Mutating an antibody Fv against a sulfurylase small subunit

The surface covered by this antibody was a helix of mixed acidic, polar and hydrophobic side chains, together with neighbouring loops and strands. It belonged to a predicted sulfurylase small subunit of molybdopterin cytosine dinucleotide biosynthesis from Bacillota, possibly just one domain of that protein. All structures and outcomes here are likely but unverified predictions from a structural model, rather than measurements.

Target sequence: MDRLILQRVCELQAKGEPFALITILSTKGSTPRKAGAVMLMERIGRTVGTIGGGCGEAEVKQRALLAMDEQTSCIHRVNMVNDVAAEEGMVCGGSMEVFIQVFAGFPCQ

Starting Fv: VH: EVQLVESGGGLVKPGGSLKLSCAASGFTFSDYAMSWVRQSPEKRLEWVATITRRGLKAYYPDSVKGRFTISRDNAKNTLYLQMSSLRSDDTAIYYCTRINIDEISLDYWGQGTILTVSS VL: DIVVTQSPKFMSTSAGDRVSITCKARQDIDRFLNWYQQKPGQSPKLLIYRAYNRFTGVPDRFTGSGSGTDFTLTISSVQSEDVADYFCQQFYGRPLTFGAGTKLELK

The two are predicted to dock like this:
Amino acid sequence: MDRLILQRVCELQAKGEPFALITILSTKGSTPRKAGAVMLMERIGRTVGTIGGGCGEAEVKQRALLAMDEQTSCIHRVNMVNDVAAEEGMVCGGSMEVFIQVFAGFPCQ
Amino acid sequence: EVQLVESGGGLVKPGGSLKLSCAASGFTFSDYAMSWVRQSPEKRLEWVATITRRGLKAYYPDSVKGRFTISRDNAKNTLYLQMSSLRSDDTAIYYCTRINIDEISLDYWGQGTILTVSS
Amino acid sequence: DIVVTQSPKFMSTSAGDRVSITCKARQDIDRFLNWYQQKPGQSPKLLIYRAYNRFTGVPDRFTGSGSGTDFTLTISSVQSEDVADYFCQQFYGRPLTFGAGTKLELK
């Protein structure tokens, strides 16, 4: 795990603030990142690290926000084969399965 | 077969209150976040409330915040919308909708219940 | 609020024609745009989610495209049962917002 991600996790846990850790579990085809890549996402939408270099990340971020609202971890599959961003000179292809792990933070009273 | 059946609509005077219900069947209700969406007489669609699967969080647009309360009873497979301080521009068909959080969509809609706010 | 603007408001066409409906978001919403069909006297039904994914049971003649700010719903060969109002809807941010709708009629 990236040192910056670990540092931010420690900070958020100390504050009791919610966040998600997103990890690539598996990939099919030509994907920008490989299994084991990690991204941290804060409830406000800020991220540390990357799982797609832009490809598929917006979908995963939105799913993670919904997962944090639900306070429930999940597995999500992203198909990047039809990603329009590939026409803009980015290489987007394949699919990935990600684990979105939710850390709910301190409960409100 | 997914079914959402709204009820509780009617004629109410301005300033009044009304509670809508939505009976859900054909799926595991507690696995889905739910929303209310209304359609004006001019056919404009407006989102009015969302509640998470376990009811831990609810969200509203400014147009209804403080006046409407979404709730759910997962043991009864029922979604509710408590409305108060009703105004004439709350007149609409109110639809119960299911959120599919993997599709990021409103995938099933009920048939709607009509609220009319008139003097 | 993220405003989404549909055009045209009305469309009159012949059976078998190819038609396109556009939806423009005031800001980049990536692919978080959905399309709904509302036939006369019925509630809306999901057609397309996340810009280009057909919902279950939706005929192949319905296709969605676009990303960012410009989105299109295309019906490749209009059938009589496609007479309806069509609405786009962004699911990028709260409040969720809908386009004003496009009414499709047959001549």

Numbering runs sequentially along each chain, and heavy-chain and light-chain residues belong to the binder. Each candidate was compared with the baseline, the best design up to that point. The starting Fv could not be placed reliably on the target.

In this run, light-chain Y92I appeared to compromise predicted binding. It replaced an aromatic ring in CDR-L3 with a branched aliphatic group, but neither version docked convincingly, so no contact explained the result.

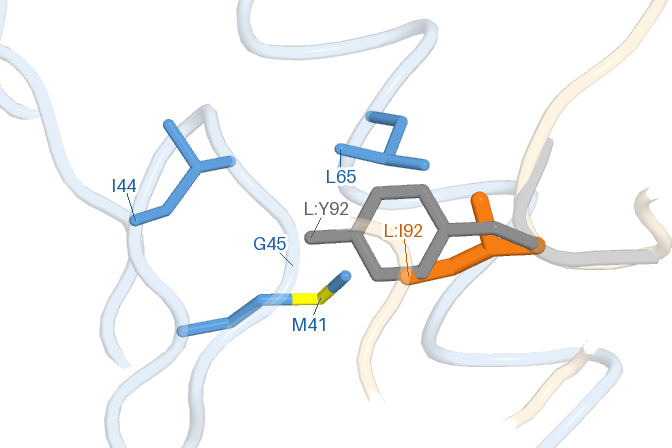
Light-chain Y92I near target M41, I44 and L65, with the old side chain gray, the new one orange and target residues blue. Here and below, any dashes link polar atoms that lie close in one sampled model; only those that persist from model to model count as bonds in the text.

With light-chain D30E, the target was expected to be held more weakly. This CDR-L1 mutation kept the charge and added a methylene. The pose stayed uncertain, leaving the cause unknown.

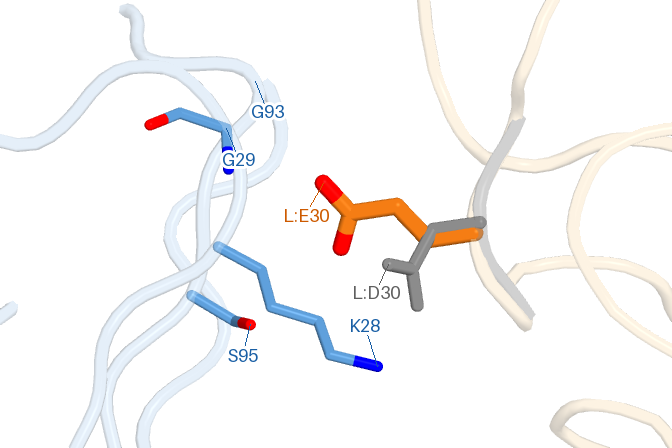
Light-chain D30E with target K28, G29, G93 and S95.

Heavy-chain D102E + light-chain F32V made the Fv a worse binder in the model. An acid in CDR-H3 grew longer and CDR-L1 lost a ring, again with no dependable interface to interpret.

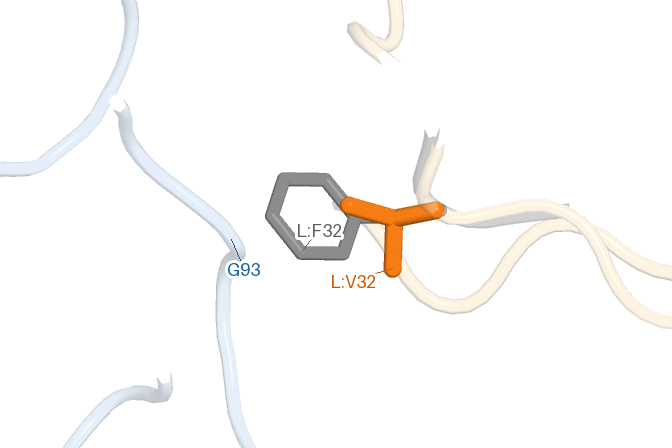
Light-chain F32V with target G93.

Heavy-chain Y59N + D102A appeared to reduce predicted binding. The pair removed a CDR-H2 ring and a CDR-H3 charge without settling the pose, and the starting Fv remained the baseline.

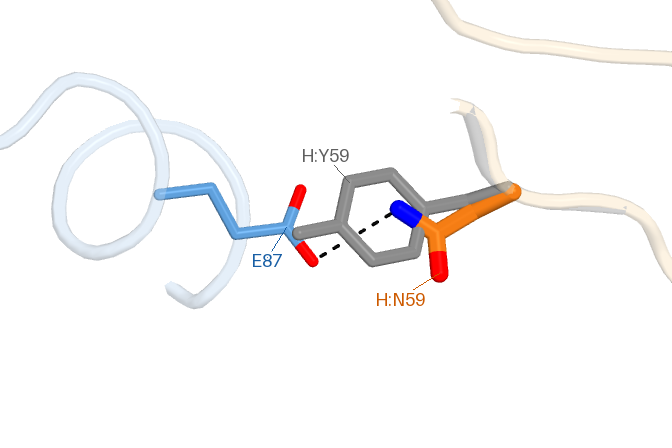
Heavy-chain Y59N with target E87.

Once heavy-chain K57Y + I104F was introduced, the target was predicted to be held more tightly. A credible pose emerged. Heavy-chain Y57, in CDR-H2, lay against target Q71 and hydrogen-bonded to it, while heavy-chain F104, in CDR-H3, rested on target E59, Q62, R63 and L66. A flat ring probably suited this helical face, where leucine and the carbon stems of long polar side chains offered a nonpolar bed. The credit could not be divided, and both mutations entered the baseline.

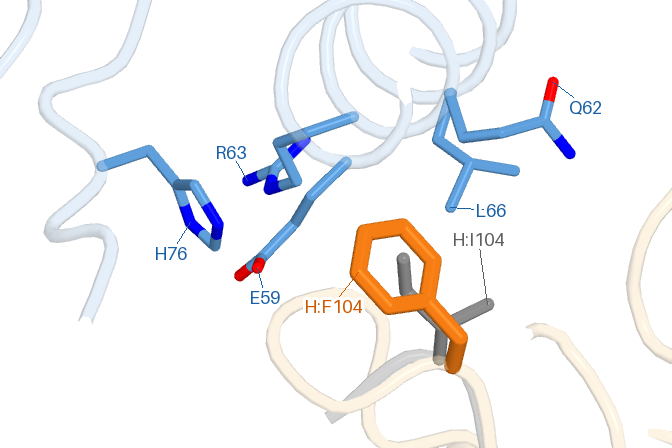
Heavy-chain I104F with target E59, Q62, R63, L66 and H76.

Heavy-chain F104W made the modelled binding far worse. The phenylalanine had fitted against the target helix, whereas tryptophan left no reliable pose. Aromatic character alone was evidently insufficient, and the larger indole may have been too bulky.

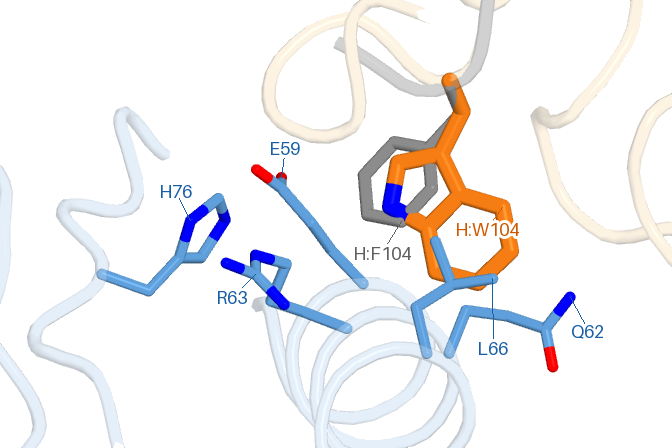
Heavy-chain F104W with target E59, Q62, R63, L66 and H76.

Heavy-chain R54Y + light-chain Y52L + R94N appeared to compromise predicted binding severely, and the pose became uncertain. In the baseline, heavy-chain R54 hydrogen-bonded to the backbone of target E70 and Q71, and light-chain R94 formed a salt bridge with target D69, despite lying near the positive target R43. Light-chain Y52 only grazed target N82, so losing the arginines was the likelier cause.

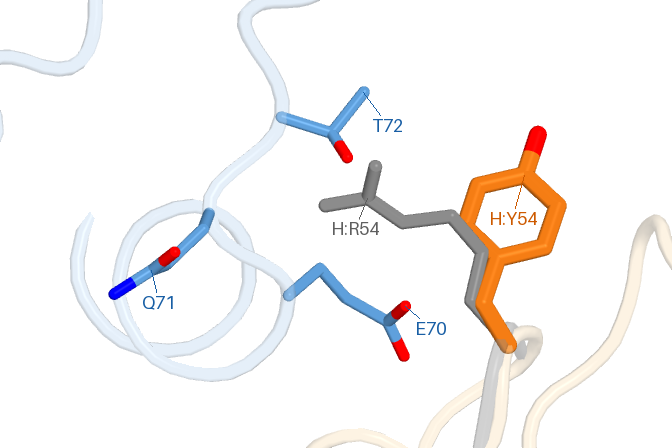
Heavy-chain R54Y with target E70, Q71 and T72.

With light-chain Y52F + Y92F, the target was expected to be held about equally tightly. Position 52, in CDR-L2, lost its marginal touch on target N82, and position 92 kept its backbone hydrogen bond to target Q62. Neither hydroxyl seemed to matter much, and the baseline stood.

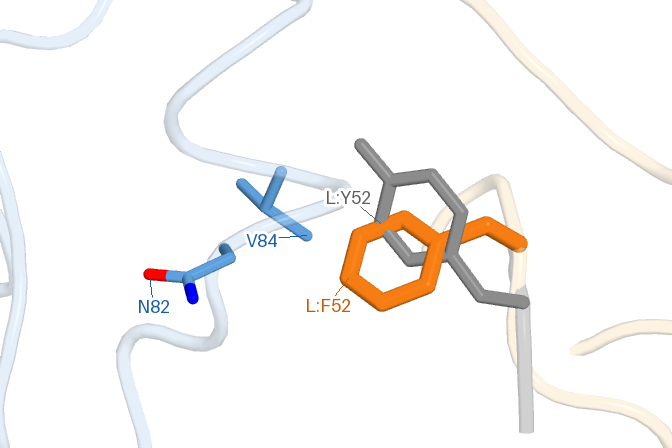
Light-chain Y52F with target N82 and V84.

Heavy-chain R53I + light-chain R50N made for a much poorer predicted binder. Heavy-chain R53, although close to the positive target R63, had engaged target E70 through packing, a salt bridge and a backbone hydrogen bond. Light-chain R50 had paired with target E59. Neutral replacements could form neither salt bridge, which plausibly explained why the Fv no longer docked reliably.

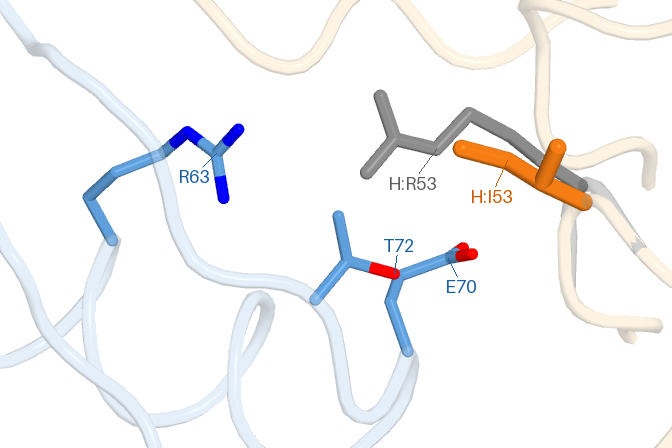
Heavy-chain R53I with target R63, E70 and T72.

Heavy-chain I101L appeared to boost predicted binding. Isoleucine at this CDR-H3 position had touched target R63, L66 and E70, and leucine kept only L66 and E70. Elsewhere, heavy-chain R54 gained a hydrogen bond to target T72, and heavy-chain D102 one to target H76. Moving the branch point away from the backbone may have let the loop settle more comfortably. Leucine was carried forward.

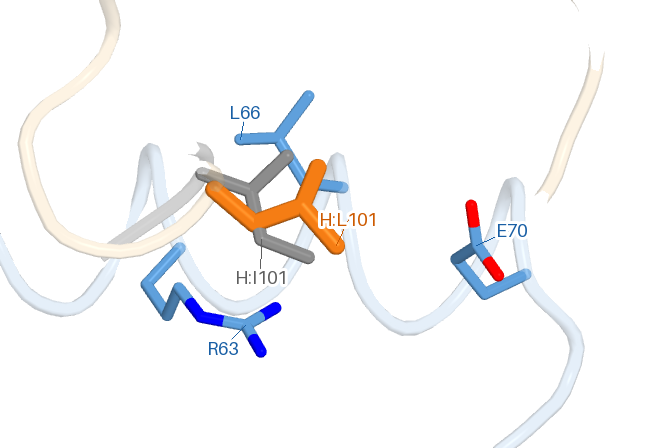
Heavy-chain I101L with target R63, L66 and E70.

With heavy-chain R53Q + Y57S + Y59R, the predicted hold on the target was far weaker. These CDR-H2 mutations removed the charge that paired with target E70, the ring on target Q71 and the ring on target D69. No trustworthy pose survived, and the losses could not be weighed separately.

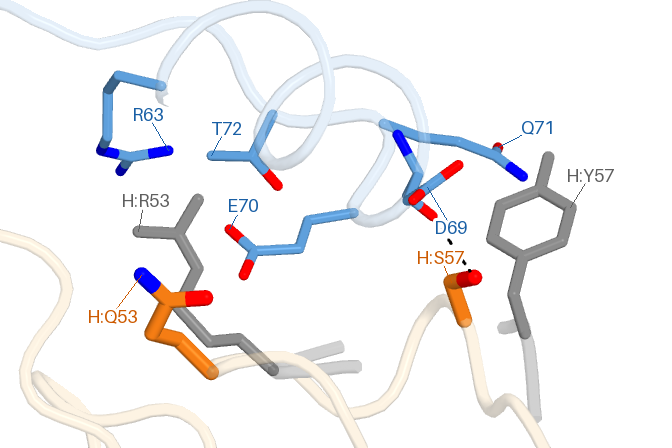
Heavy-chain R53Q + Y57S with target R63, D69, E70, Q71 and T72.

Light-chain G93K left the Fv binding much as before in the model. Glycine had made no consistent contact, and lysine merely brushed target Q62. This CDR-L3 position seemed to have room for a side chain but little use for this one, and glycine stayed.

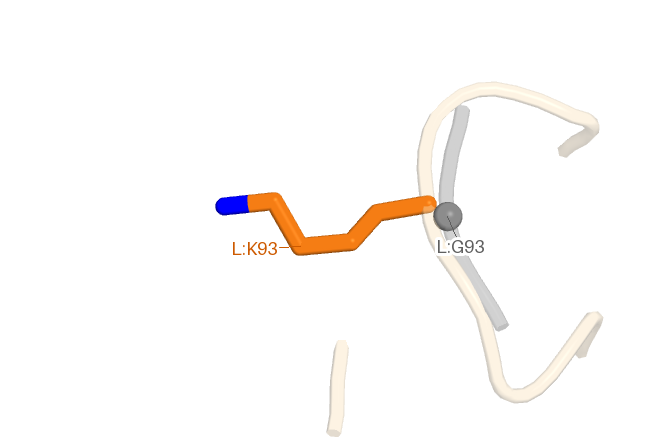
Light-chain G93K, with no target residue near enough to draw.

Light-chain R50T + F91V appeared to weaken predicted binding. Threonine lost the arginine's packing and salt bridge with target E59. Valine kept the backbone hydrogen bond to target Q62, but no longer reached target L66 as the ring had. Light-chain Y52 also came off target N82. Both replacements were probably too short, and threonine also lacked the charge.

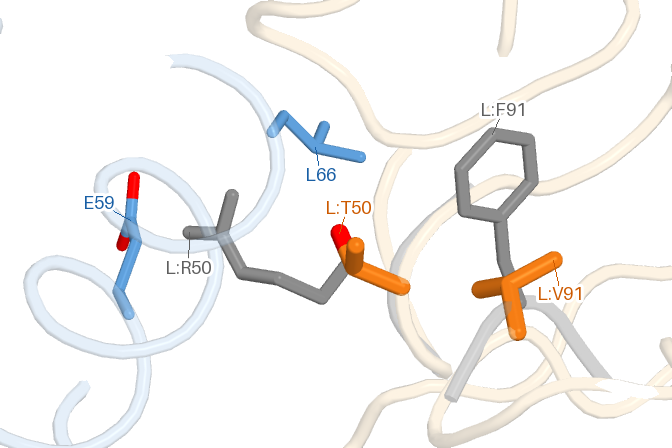
Light-chain R50T + F91V with target E59 and L66.

Given heavy-chain L101I + F104Y + light-chain F32D, the target was expected to be held much more weakly. The pose became unreliable. Besides undoing the leucine, this candidate added a hydroxyl to the ring that had lain on the target helix, and put an acid where light-chain F32 had covered target A58, E59 and Q62. Repulsion from target E59 and the cost of burying a hydroxyl were both plausible, but neither was isolated.

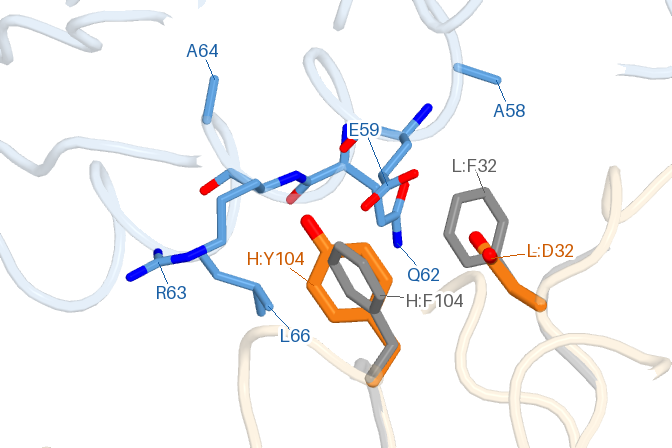
Heavy-chain F104Y + light-chain F32D with target A58, E59, Q62, R63 and L66.

Heavy-chain A33S + R54K + light-chain P95Y made the Fv a better predicted binder. In CDR-H1, serine turned alanine's faint contact with target E70 into a hydrogen bond. Lysine kept the arginine's bond to the backbone of target Q71, but dropped those to target E70 and T72. Light-chain position 95 made no steady contact before or after.

Nearby, heavy-chain T52 settled against target D69, heavy-chain L56 took over the packing on target Q71, and heavy-chain Y57 moved to target R43. Heavy-chain D102 lost its bonds to target R63 and H76. The serine offered the simplest explanation, though it was never tried alone, and all three mutations joined the baseline.

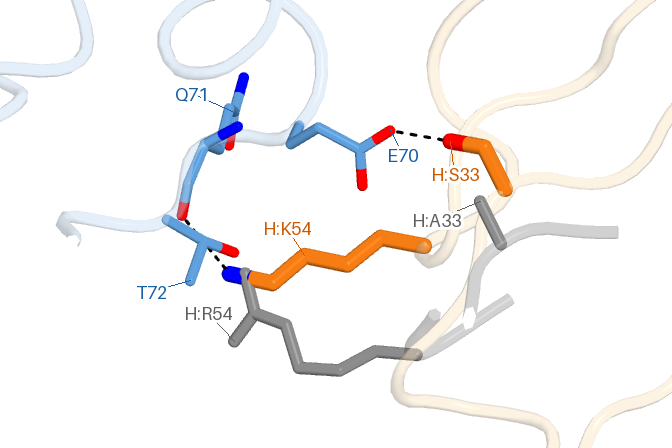
Heavy-chain A33S + R54K with target E70, Q71 and T72.

Heavy-chain K54H + Y59F + L101I appeared to compromise predicted binding badly. Histidine lost the bond to the backbone of target Q71 and only skimmed target E70 and T72. Phenylalanine still lay on target D69 but could not hydrogen-bond to it, and isoleucine touched the same residues as leucine. Heavy-chain F104 left target H76, while heavy-chain D102 regained its salt bridge with target R63 and light-chain R94 packed against target D69. The missing hydrogen bonds and the return to isoleucine may all have contributed.

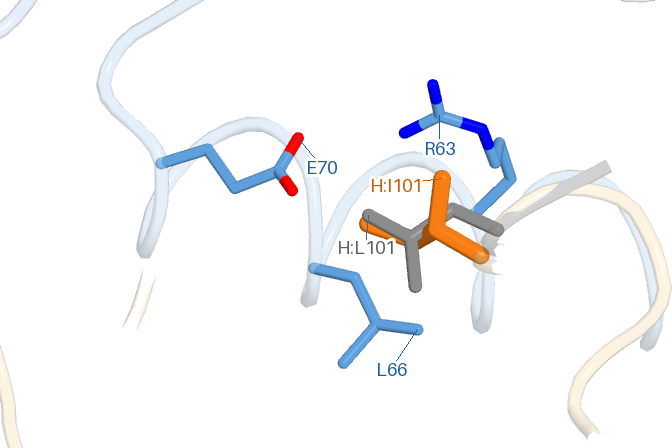
Heavy-chain L101I with target R63, L66 and E70.

The best design overall therefore carried heavy-chain A33S + R54K + K57Y + I101L + I104F and light-chain P95Y. Its predicted binding was far better than that of the starting Fv, and its interface was modelled with confidence.

Final Fv: VH: EVQLVESGGGLVKPGGSLKLSCAASGFTFSDYSMSWVRQSPEKRLEWVATITRKGLYAYYPDSVKGRFTISRDNAKNTLYLQMSSLRSDDTAIYYCTRINLDEFSLDYWGQGTILTVSS VL: DIVVTQSPKFMSTSAGDRVSITCKARQDIDRFLNWYQQKPGQSPKLLIYRAYNRFTGVPDRFTGSGSGTDFTLTISSVQSEDVADYFCQQFYGRYLTFGAGTKLELK

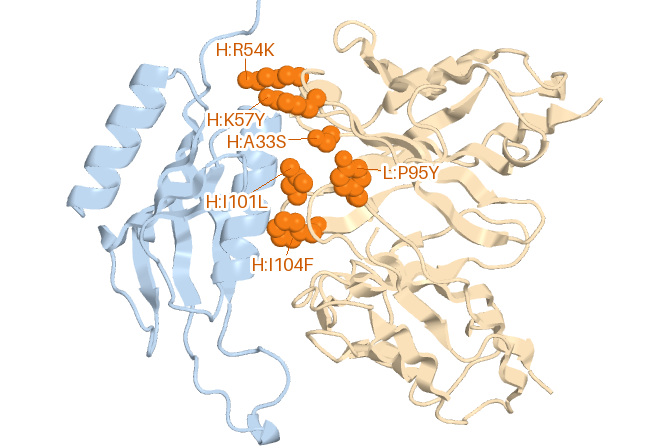
The final complex, with the target pale blue, the binder pale orange and side chains that differ from the start as orange spheres.

For this target, the predictions favored well-fitted hydrophobic side chains on the helix: phenylalanine at heavy-chain 104 and leucine at heavy-chain 101 around target L66, flanked by light-chain F32 over target A58, E59 and Q62. They favored arginines opposite the acids, with heavy-chain R53 on target E70, and light-chain R31, R50 and R94 on target D83, E59 and D69 respectively. Around the end of the helix, the preferred design had hydrogen-bond donors, namely heavy-chain S33 for target E70, heavy-chain Y59 for target D69 and heavy-chain K54 for the backbone of target Q71, with the ring of heavy-chain Y57 alongside.

The clearest things to avoid, by these predictions, were tryptophan at heavy-chain 104 and isoleucine at heavy-chain 101. On the weaker evidence of combined mutations, they also disfavored neutralizing the arginines at heavy-chain 53 or light-chain 50 and 94, placing an acid near target E59, putting a ring at heavy-chain 54, and removing the tyrosine at heavy-chain 59.